A binder for this site on the DUF4258 domain-containing protein from Azospirillum has to cope with mixed chemistry: nonpolar side chains lie among acids and arginines, so covering the former means coming close to both kinds of charge.

The target sequence is: MLPARNVHSQTTATSFVPPQPPQPSALAQVLPFRRPIRWSAPRLDDLARLALDLAREDKVTFTAHAFSDRMSERDIGEVEALEIILRGTPYKFEAGAAAGEWRVNFSRRVGGRDAAVAVSLAQGRLQAKVVTVMWLDRR

The starting design, a helical minibinder of 64 residues, is: SYRAVIIYLLENYGDQPRVMAFMRKNRRNPEYIYELYLALLRGAFADDFDDLEDFAAALRRRRR

Modelled complex:
Amino acid sequence: MLPARNVHSQTTATSFVPPQPPQPSALAQVLPFRRPIRWSAPRLDDLARLALDLAREDKVTFTAHAFSDRMSERDIGEVEALEIILRGTPYKFEAGAAAGEWRVNFSRRVGGRDAAVAVSLAQGRLQAKVVTVMWLDRR
Amino acid sequence: SYRAVIIYLLENYGDQPRVMAFMRKNRRNPEYIYELYLALLRGAFADDFDDLEDFAAALRRRRR
Repeated sequence: MLPARNVHSQTTATSFVPPQPPQPSALAQVLPFRRPIRWSAPRLDDLARLALDLAREDKVTFTAHAFSDRMSERDIGEVEALEIILRGTPYKFEAGAAAGEWRVNFSRRVGGRDAAVAVSLAQGRLQAKVVTVMWLDRR
Repeated sequence: SYRAVIIYLLENYGDQPRVMAFMRKNRRNPEYIYELYLALLRGAFADDFDDLEDFAAALRRRRR
């Protein structure tokens, strides 16, 4: 729990208060609250939020195989992967290989083609791990 | 720090079609992406970015 703060800016002027509907004296919001992830049975939206937050902080790694065939084959790389996480839509998740590991998929239309990224998240891991980047159409 | 530039551009200009088109066209040219970033920090473009094509052409001339 963050300590209470005695200063917050208006919705249009501060770095940490989300905008609210017209409330001229909106209550001070200290920091975005994120519900803790239940790693035994997580929700897609919580996993997606974590991946997004990590990507915004440049806490992303790419596995050796994320790009070896996909990038050389179809002109899709780290920039596209980050675009898909940061601006794309989460659409499914599944358990990973280890307990507490989960994979969440994001999709986005990139340059007129549908693309997706699979991101591995795990309890206690400090970075999102991109495990696959791909075009969803056949070529 | 190149990834930090990409993240900045995606976060702040990801809803600007002309900026995104520039990034896609030049995705293998990190120097052009850096030049775009610096120009955006200077406020070099019109609000709708309709002058971005002239910027792109000028970059290509400088690199010859």

All structures and outcomes here come from a structural model, so they are plausible predictions that no measurement has checked. Each step alters the incumbent, meaning the best design so far.

## Step 1: Three positions on helix 1

We begin with R3→L + I7→W + E11→W. Binder R3 forms a salt bridge with target D58 and a hydrogen bond to the V60 backbone. Binder I7 rests on target R56, D58 and L86, and binder E11 pairs with that same R56.

The predicted consequence for complex formation is a large loss. The model cannot place the variant reliably, plausibly because two salt bridges vanish as two bulky rings arrive.

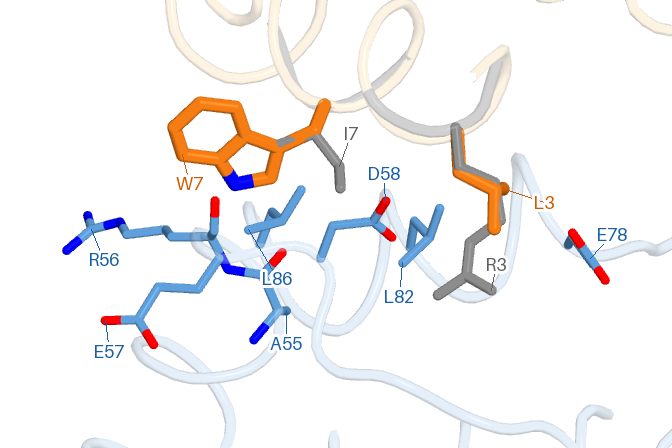
I7→W and R3→L, overlaid on the earlier pose near target R56, D58 and L86, with old side chains gray, new ones orange and target residues blue. Dashes in these pictures mark polar contacts in a single prediction; the text follows the consensus of the predictions, so the two can differ.

## Step 2: The loop after helix 1

G14→R + D15→N alters two binder loop residues that graze target R87, with the glycine also skimming target R108.

Carrying these changes, the binder is predicted to interact far more weakly than the incumbent, and no dependable docking emerges. Making the loop more positive beside two target arginines may cause repulsion.

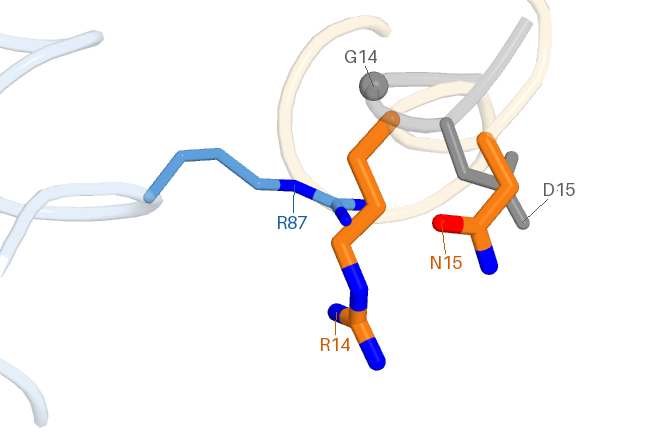
G14→R and D15→N near target R87, overlaid on the earlier pose.

## Step 3: A ring at position 10

L10→Y replaces a helix 1 leucine that nestles against target L82, E83 and L86 while its backbone hydrogen-bonds to target R87.

In terms of predicted binding, the change makes the binder far inferior to the incumbent. Its placement becomes uncertain, suggesting that this spot lacks room for a rigid ring.

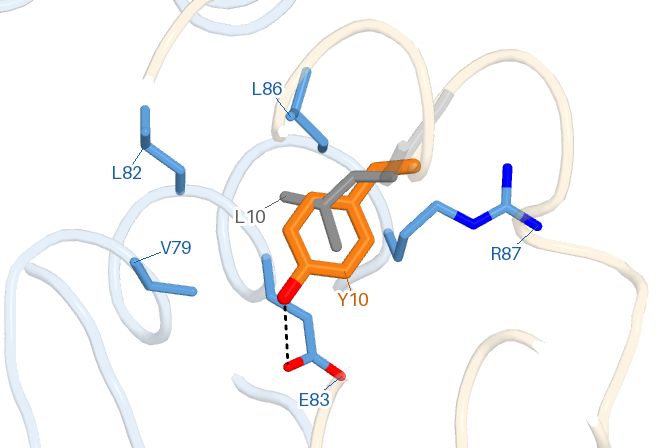
L10→Y among target V79, L82, E83, L86 and R87.

## Step 4: Two loops

In D15→P + R28→E, the binder's aspartate only brushes target R87, and its arginine has no lasting partner on the target.

For complex formation, the computed result is a loss. Binder P15 now leans on target R87, and the binder moves, bringing its R3 to target E78 and L82. The backbones of binder L10 and E11 lose their hydrogen bonds to target R87, which may outweigh the new contacts.

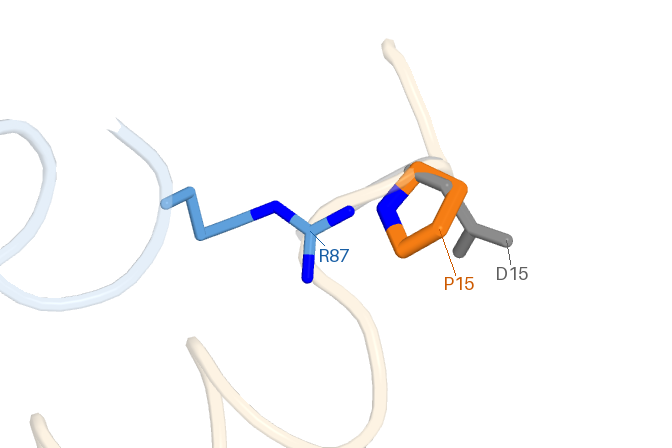
D15→P beside target R87, with the old binder overlaid on the new pose.

## Step 5: Proline at position 27

R27→P replaces a binder loop arginine that forms a salt bridge with target E80.

With proline here, the modelled interaction is far weaker than the incumbent's, with no well-defined arrangement. Proline both removes the charge and restricts the backbone, and either could be responsible.

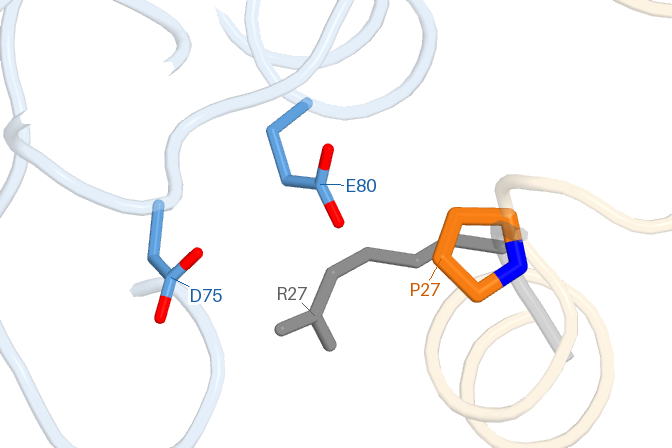
R27→P near target D75 and E80.

## Step 6: Arginine at position 4

A4→R lengthens a helix 1 residue that scarcely reaches target D58.

The change is expected to make the binder superior to the incumbent, and it is carried forward. Binder R4 lies against target D58, and binder R3 gains contact with target L82. A long, positive side chain probably suits this acidic spot by adding both surface contact and attraction.

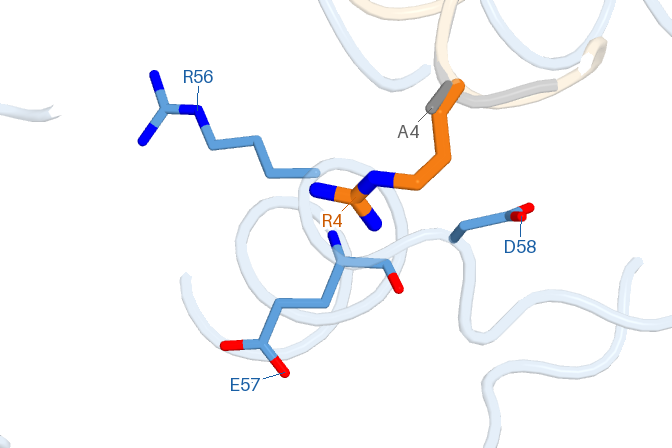
A4→R near target R56, E57 and D58, with the old binder overlaid on the new pose.

## Step 7: Proline in helix 3

L38→P changes a binder leucine with no persistent target contact.

The predicted effect on the complex is a large loss. The binder repositions, though P38 still does not engage the target. Proline lacks the backbone hydrogen that a helix uses for bonding, so a distorted helix 3 is a likely cause.

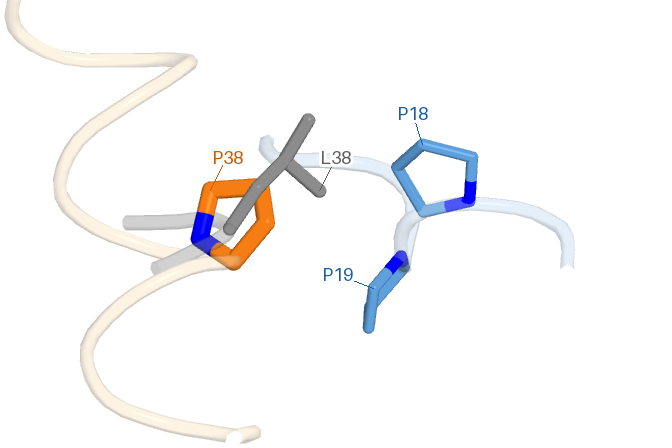
L38→P near target P18 and P19, with the old binder overlaid on the new pose.

## Step 8: Arginine at position 6

I6→R puts a charge where helix 1 rests on target V79.

Carrying it, the binder forms a far weaker predicted interaction than the incumbent and finds no convincing fit. Arginine probably pays dearly for shedding water against a nonpolar valine. Compare binder position 4, where the same residue meets an acid.

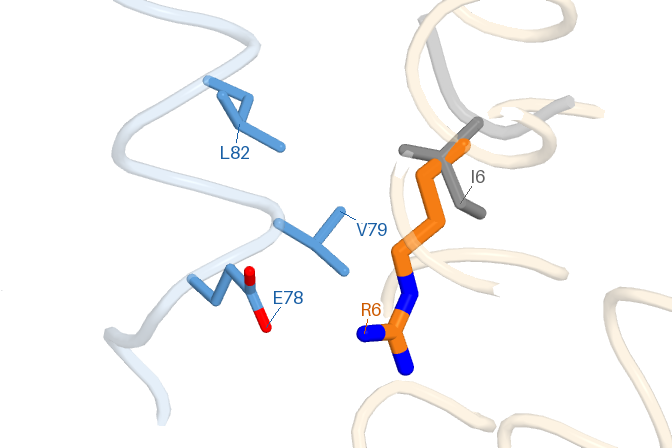
I6→R beside target E78, V79 and L82.

## Step 9: Valine at position 34

Y34→V shrinks a helix 3 tyrosine that has no regular contact with the target.

In predicted binding, the variant is on par with the incumbent, which stays. The binder sits differently, but V34 also lacks a target partner, so the ring seems dispensable at this stage.

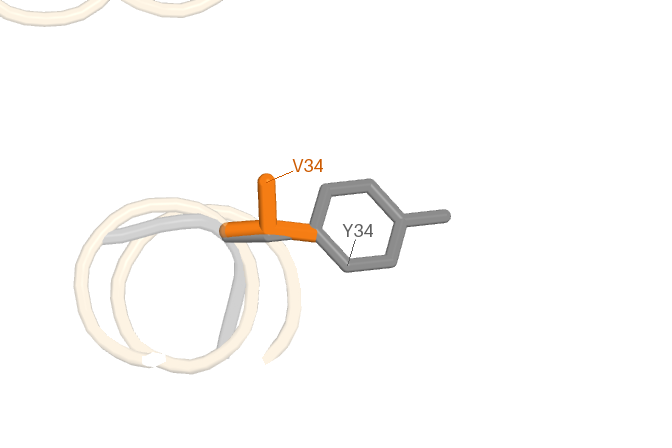
Y34→V, with the old binder overlaid on the new pose and no target residue near enough to draw.

## Step 10: Two lysines

R27→K + D50→K changes the binder's loop partner for target E80 and a helix 4 aspartate outside the interface.

The computed consequence is a gain, and both changes enter the incumbent. Binder K27 keeps the salt bridge and also lies against target E80, while binder K50 remains unengaged. Lysine may fit better, or the added positive charge may suit the site's acids; this step cannot separate the two.

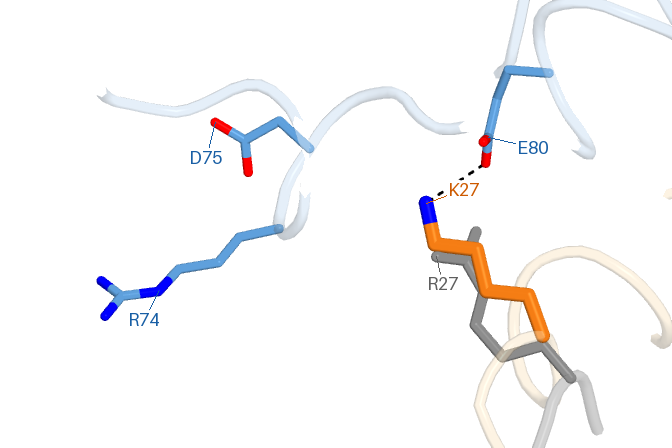
R27→K near target R74, D75 and E80.

## Step 11: Helices 2 and 3

Next comes R24→H + Y34→I + E35→Y. Binder R24, on helix 2, pairs with target E83 and touches G111, but sits near the like charge of target R108. Neither helix 3 residue holds a target contact.

The modelled interaction roughly matches the incumbent's, so nothing is kept. In a shifted arrangement, binder H24 hydrogen-bonds to target E83 and touches V110, and binder K27 meets target V79. Relief from repulsion may offset the lost salt bridge.

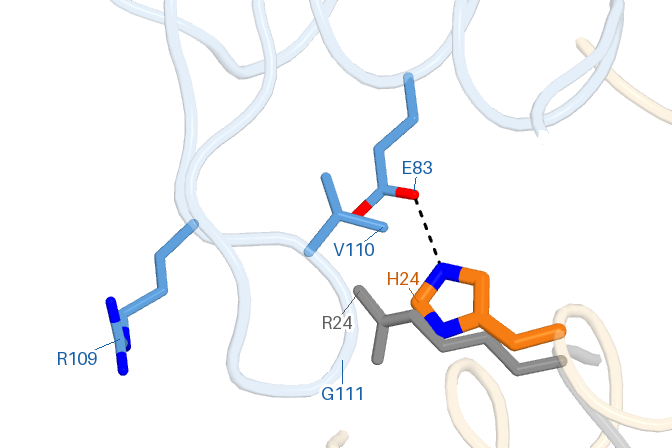
R24→H near target E83, V110 and G111.

## Step 12: Glutamate at position 38

L38→E makes this helix 3 position, still without a consistent target partner, acidic.

Binding is expected to be level with the incumbent's, and leucine stays. Binder E38 picks up no stable contact either. Unlike proline, glutamate is comfortable in a helix, which may explain the tolerance.

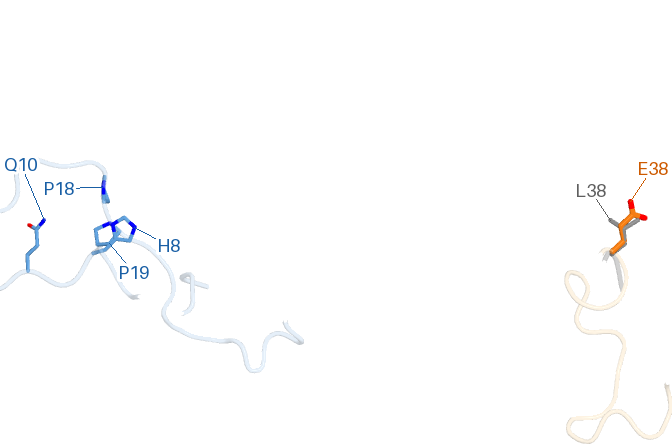
L38→E near target H8, Q10, P18 and P19.

## Step 13: Serine at position 38

L38→S swaps the same unengaged leucine for a small, polar residue.

The model finds essentially no difference in complex formation, and the incumbent stands. Binder S38 likewise stays out of the interface. Taken together, the variants here suggest that the backbone matters more than the side chain.

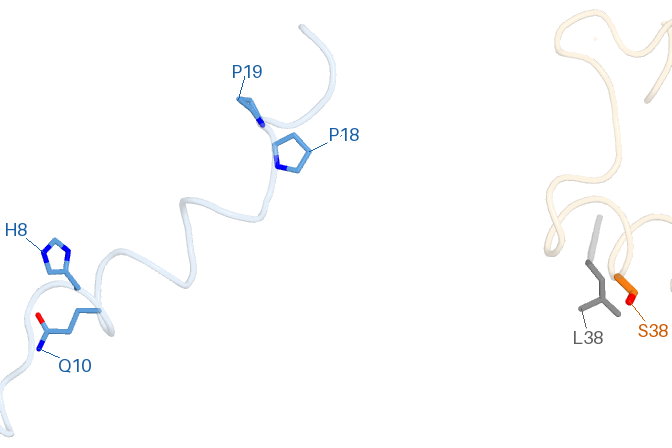
L38→S near target H8, Q10, P18 and P19.

## Step 14: The hydroxyl at position 37

Y37→F removes the hydroxyl from a helix 3 tyrosine that currently has no settled target contact.

The variant's predicted interaction is about as strong as the incumbent's, and tyrosine is retained. The binder moves without F37 acquiring a partner, so the hydroxyl apparently contributes little in this design.

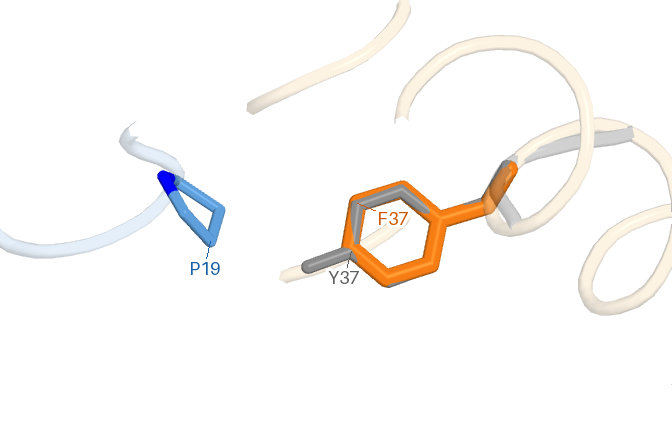
Y37→F near target P19, with the old binder overlaid on the new pose.

## Step 15: Positions 10, 41 and 44

L10→V + L41→A + A44→D revisits the binder leucine lying on target L82, E83 and L86. Binder L41, on helix 3, and A44, in a loop, make no sustained target contact.

Together, the changes make the binder superior to the incumbent in predicted binding, and all are adopted. Binder V10 gives up target L82 but keeps E83, L86 and the backbone hydrogen bond to R87. Elsewhere, binder R3, E11 and M23 gain contact with target F62, L86 and V79 respectively, while binder R24 leaves target G111.

A smaller residue may let helix 1 settle closer. However, binder A41 and D44, though still unengaged, could act through the fold, so valine cannot take sole credit.

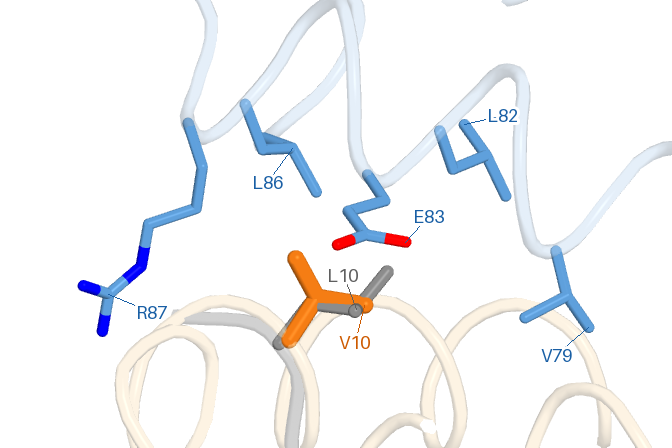
L10→V among target V79, L82, E83, L86 and R87.

## Step 16: Around the end of helix 1

In V10→D + N12→Y + G14→E, the binder's valine touches target E83 and L86, its asparagine grazes target R87, and its loop glycine makes a backbone hydrogen bond to target R108.

The predicted consequence is a large loss, with no trustworthy placement. Pressing aspartate against a leucine and another acid is a plausible cause, although the other changes may contribute.

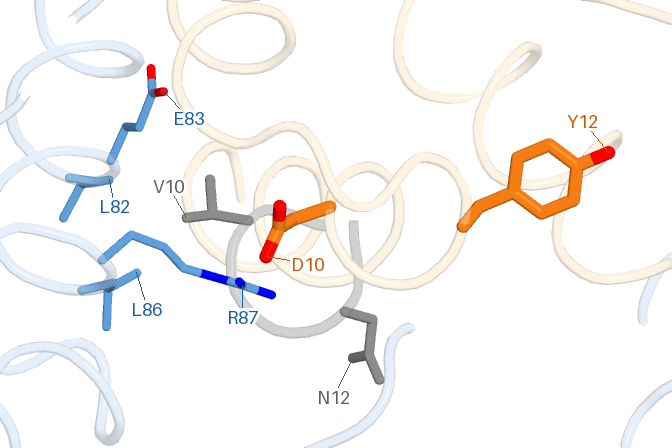
N12→Y and V10→D near target L82, E83, L86 and R87, overlaid on the earlier pose.

## Step 17: The amino terminus

S1→N changes the binder's first residue, which lightly brushes target P21 and D58.

With asparagine, the computed interaction is comparable to the incumbent's, and serine stays. Binder N1 merely skims target D58, so this polar swap is probably too peripheral to matter.

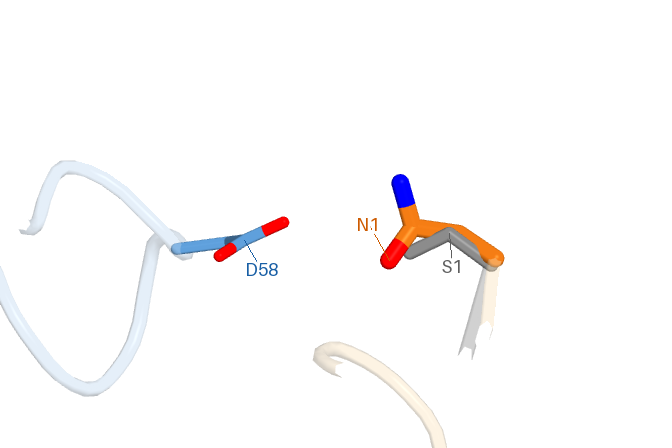
S1→N beside target D58.

## Step 18: Leucine at position 15

D15→L makes a binder loop residue nonpolar where it just reaches target R87.

In modelled binding, the variant is far inferior to the incumbent and is dropped. The binder relocates, with its L15 against target V79 and E83 and a backbone hydrogen bond to the latter. Those residues already serve helices 1 and 2, so the new contacts may disturb existing ones. Every variant lacking D15 fares worse, hinting that its charge helps orient the loop, though only this step changes it alone.

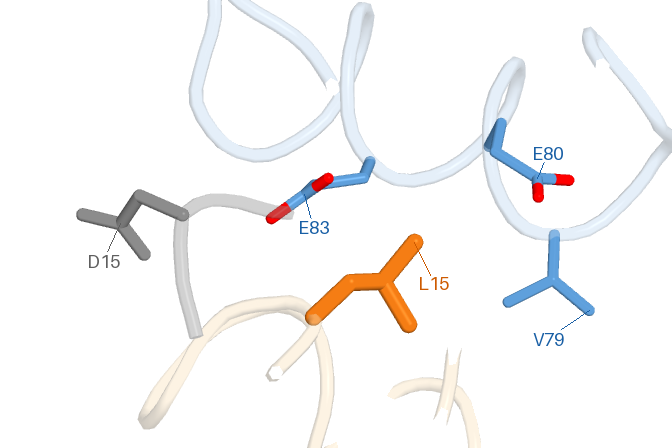
D15→L near target V79, E80 and E83, with the old binder overlaid on the new pose.

## What the predictions favor

The best design combines A4→R + L10→V + R27→K + L41→A + A44→D + D50→K and is predicted to bind far better than the start, with a confidently modelled interface.

Its sequence is: SYRRVIIYLVENYGDQPRVMAFMRKNKRNPEYIYELYLALARGDFADDFKDLEDFAAALRRRRR

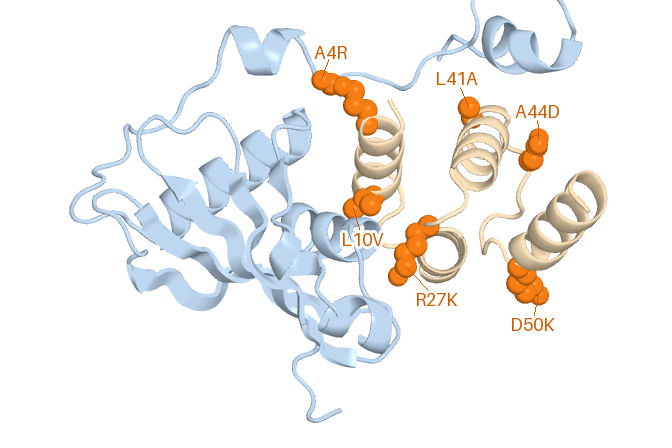
The whole final complex, with the target pale blue, the binder pale orange and side chains that differ from the start as orange spheres.

The predictions favor a helix 1 with an aliphatic center: binder I6, I7 and a compact residue such as valine at position 10 cover target V79, L82 and L86. Binder M20 and M23 add packing from helix 2, against target E83 and V79 respectively.

Around that center, they favor complementary charges. In the final model, binder R3 and R4 form salt bridges with target D58, and R3 also with target E78. Binder E11 pairs with target R56, binder R24 with target E83, and binder K27 with target D75 and E80. The binder's backbone adds hydrogen bonds from positions 10 and 11 to target R87, and from G14 to target R108.

Helix 3 appears more permissive. Binder Y34 and Y37 do hydrogen-bond to the backbone of target P19 and Q20 in the final model, but their earlier replacements make little predicted difference.

The predictions argue against arginine at position 6, a large ring at 10, proline at 27 or 38, and leucine at 15. Less directly, from combined changes, they also disfavor an acid at 10, replacing G14, and trading the charged residues of helix 1 for bulky nonpolar ones.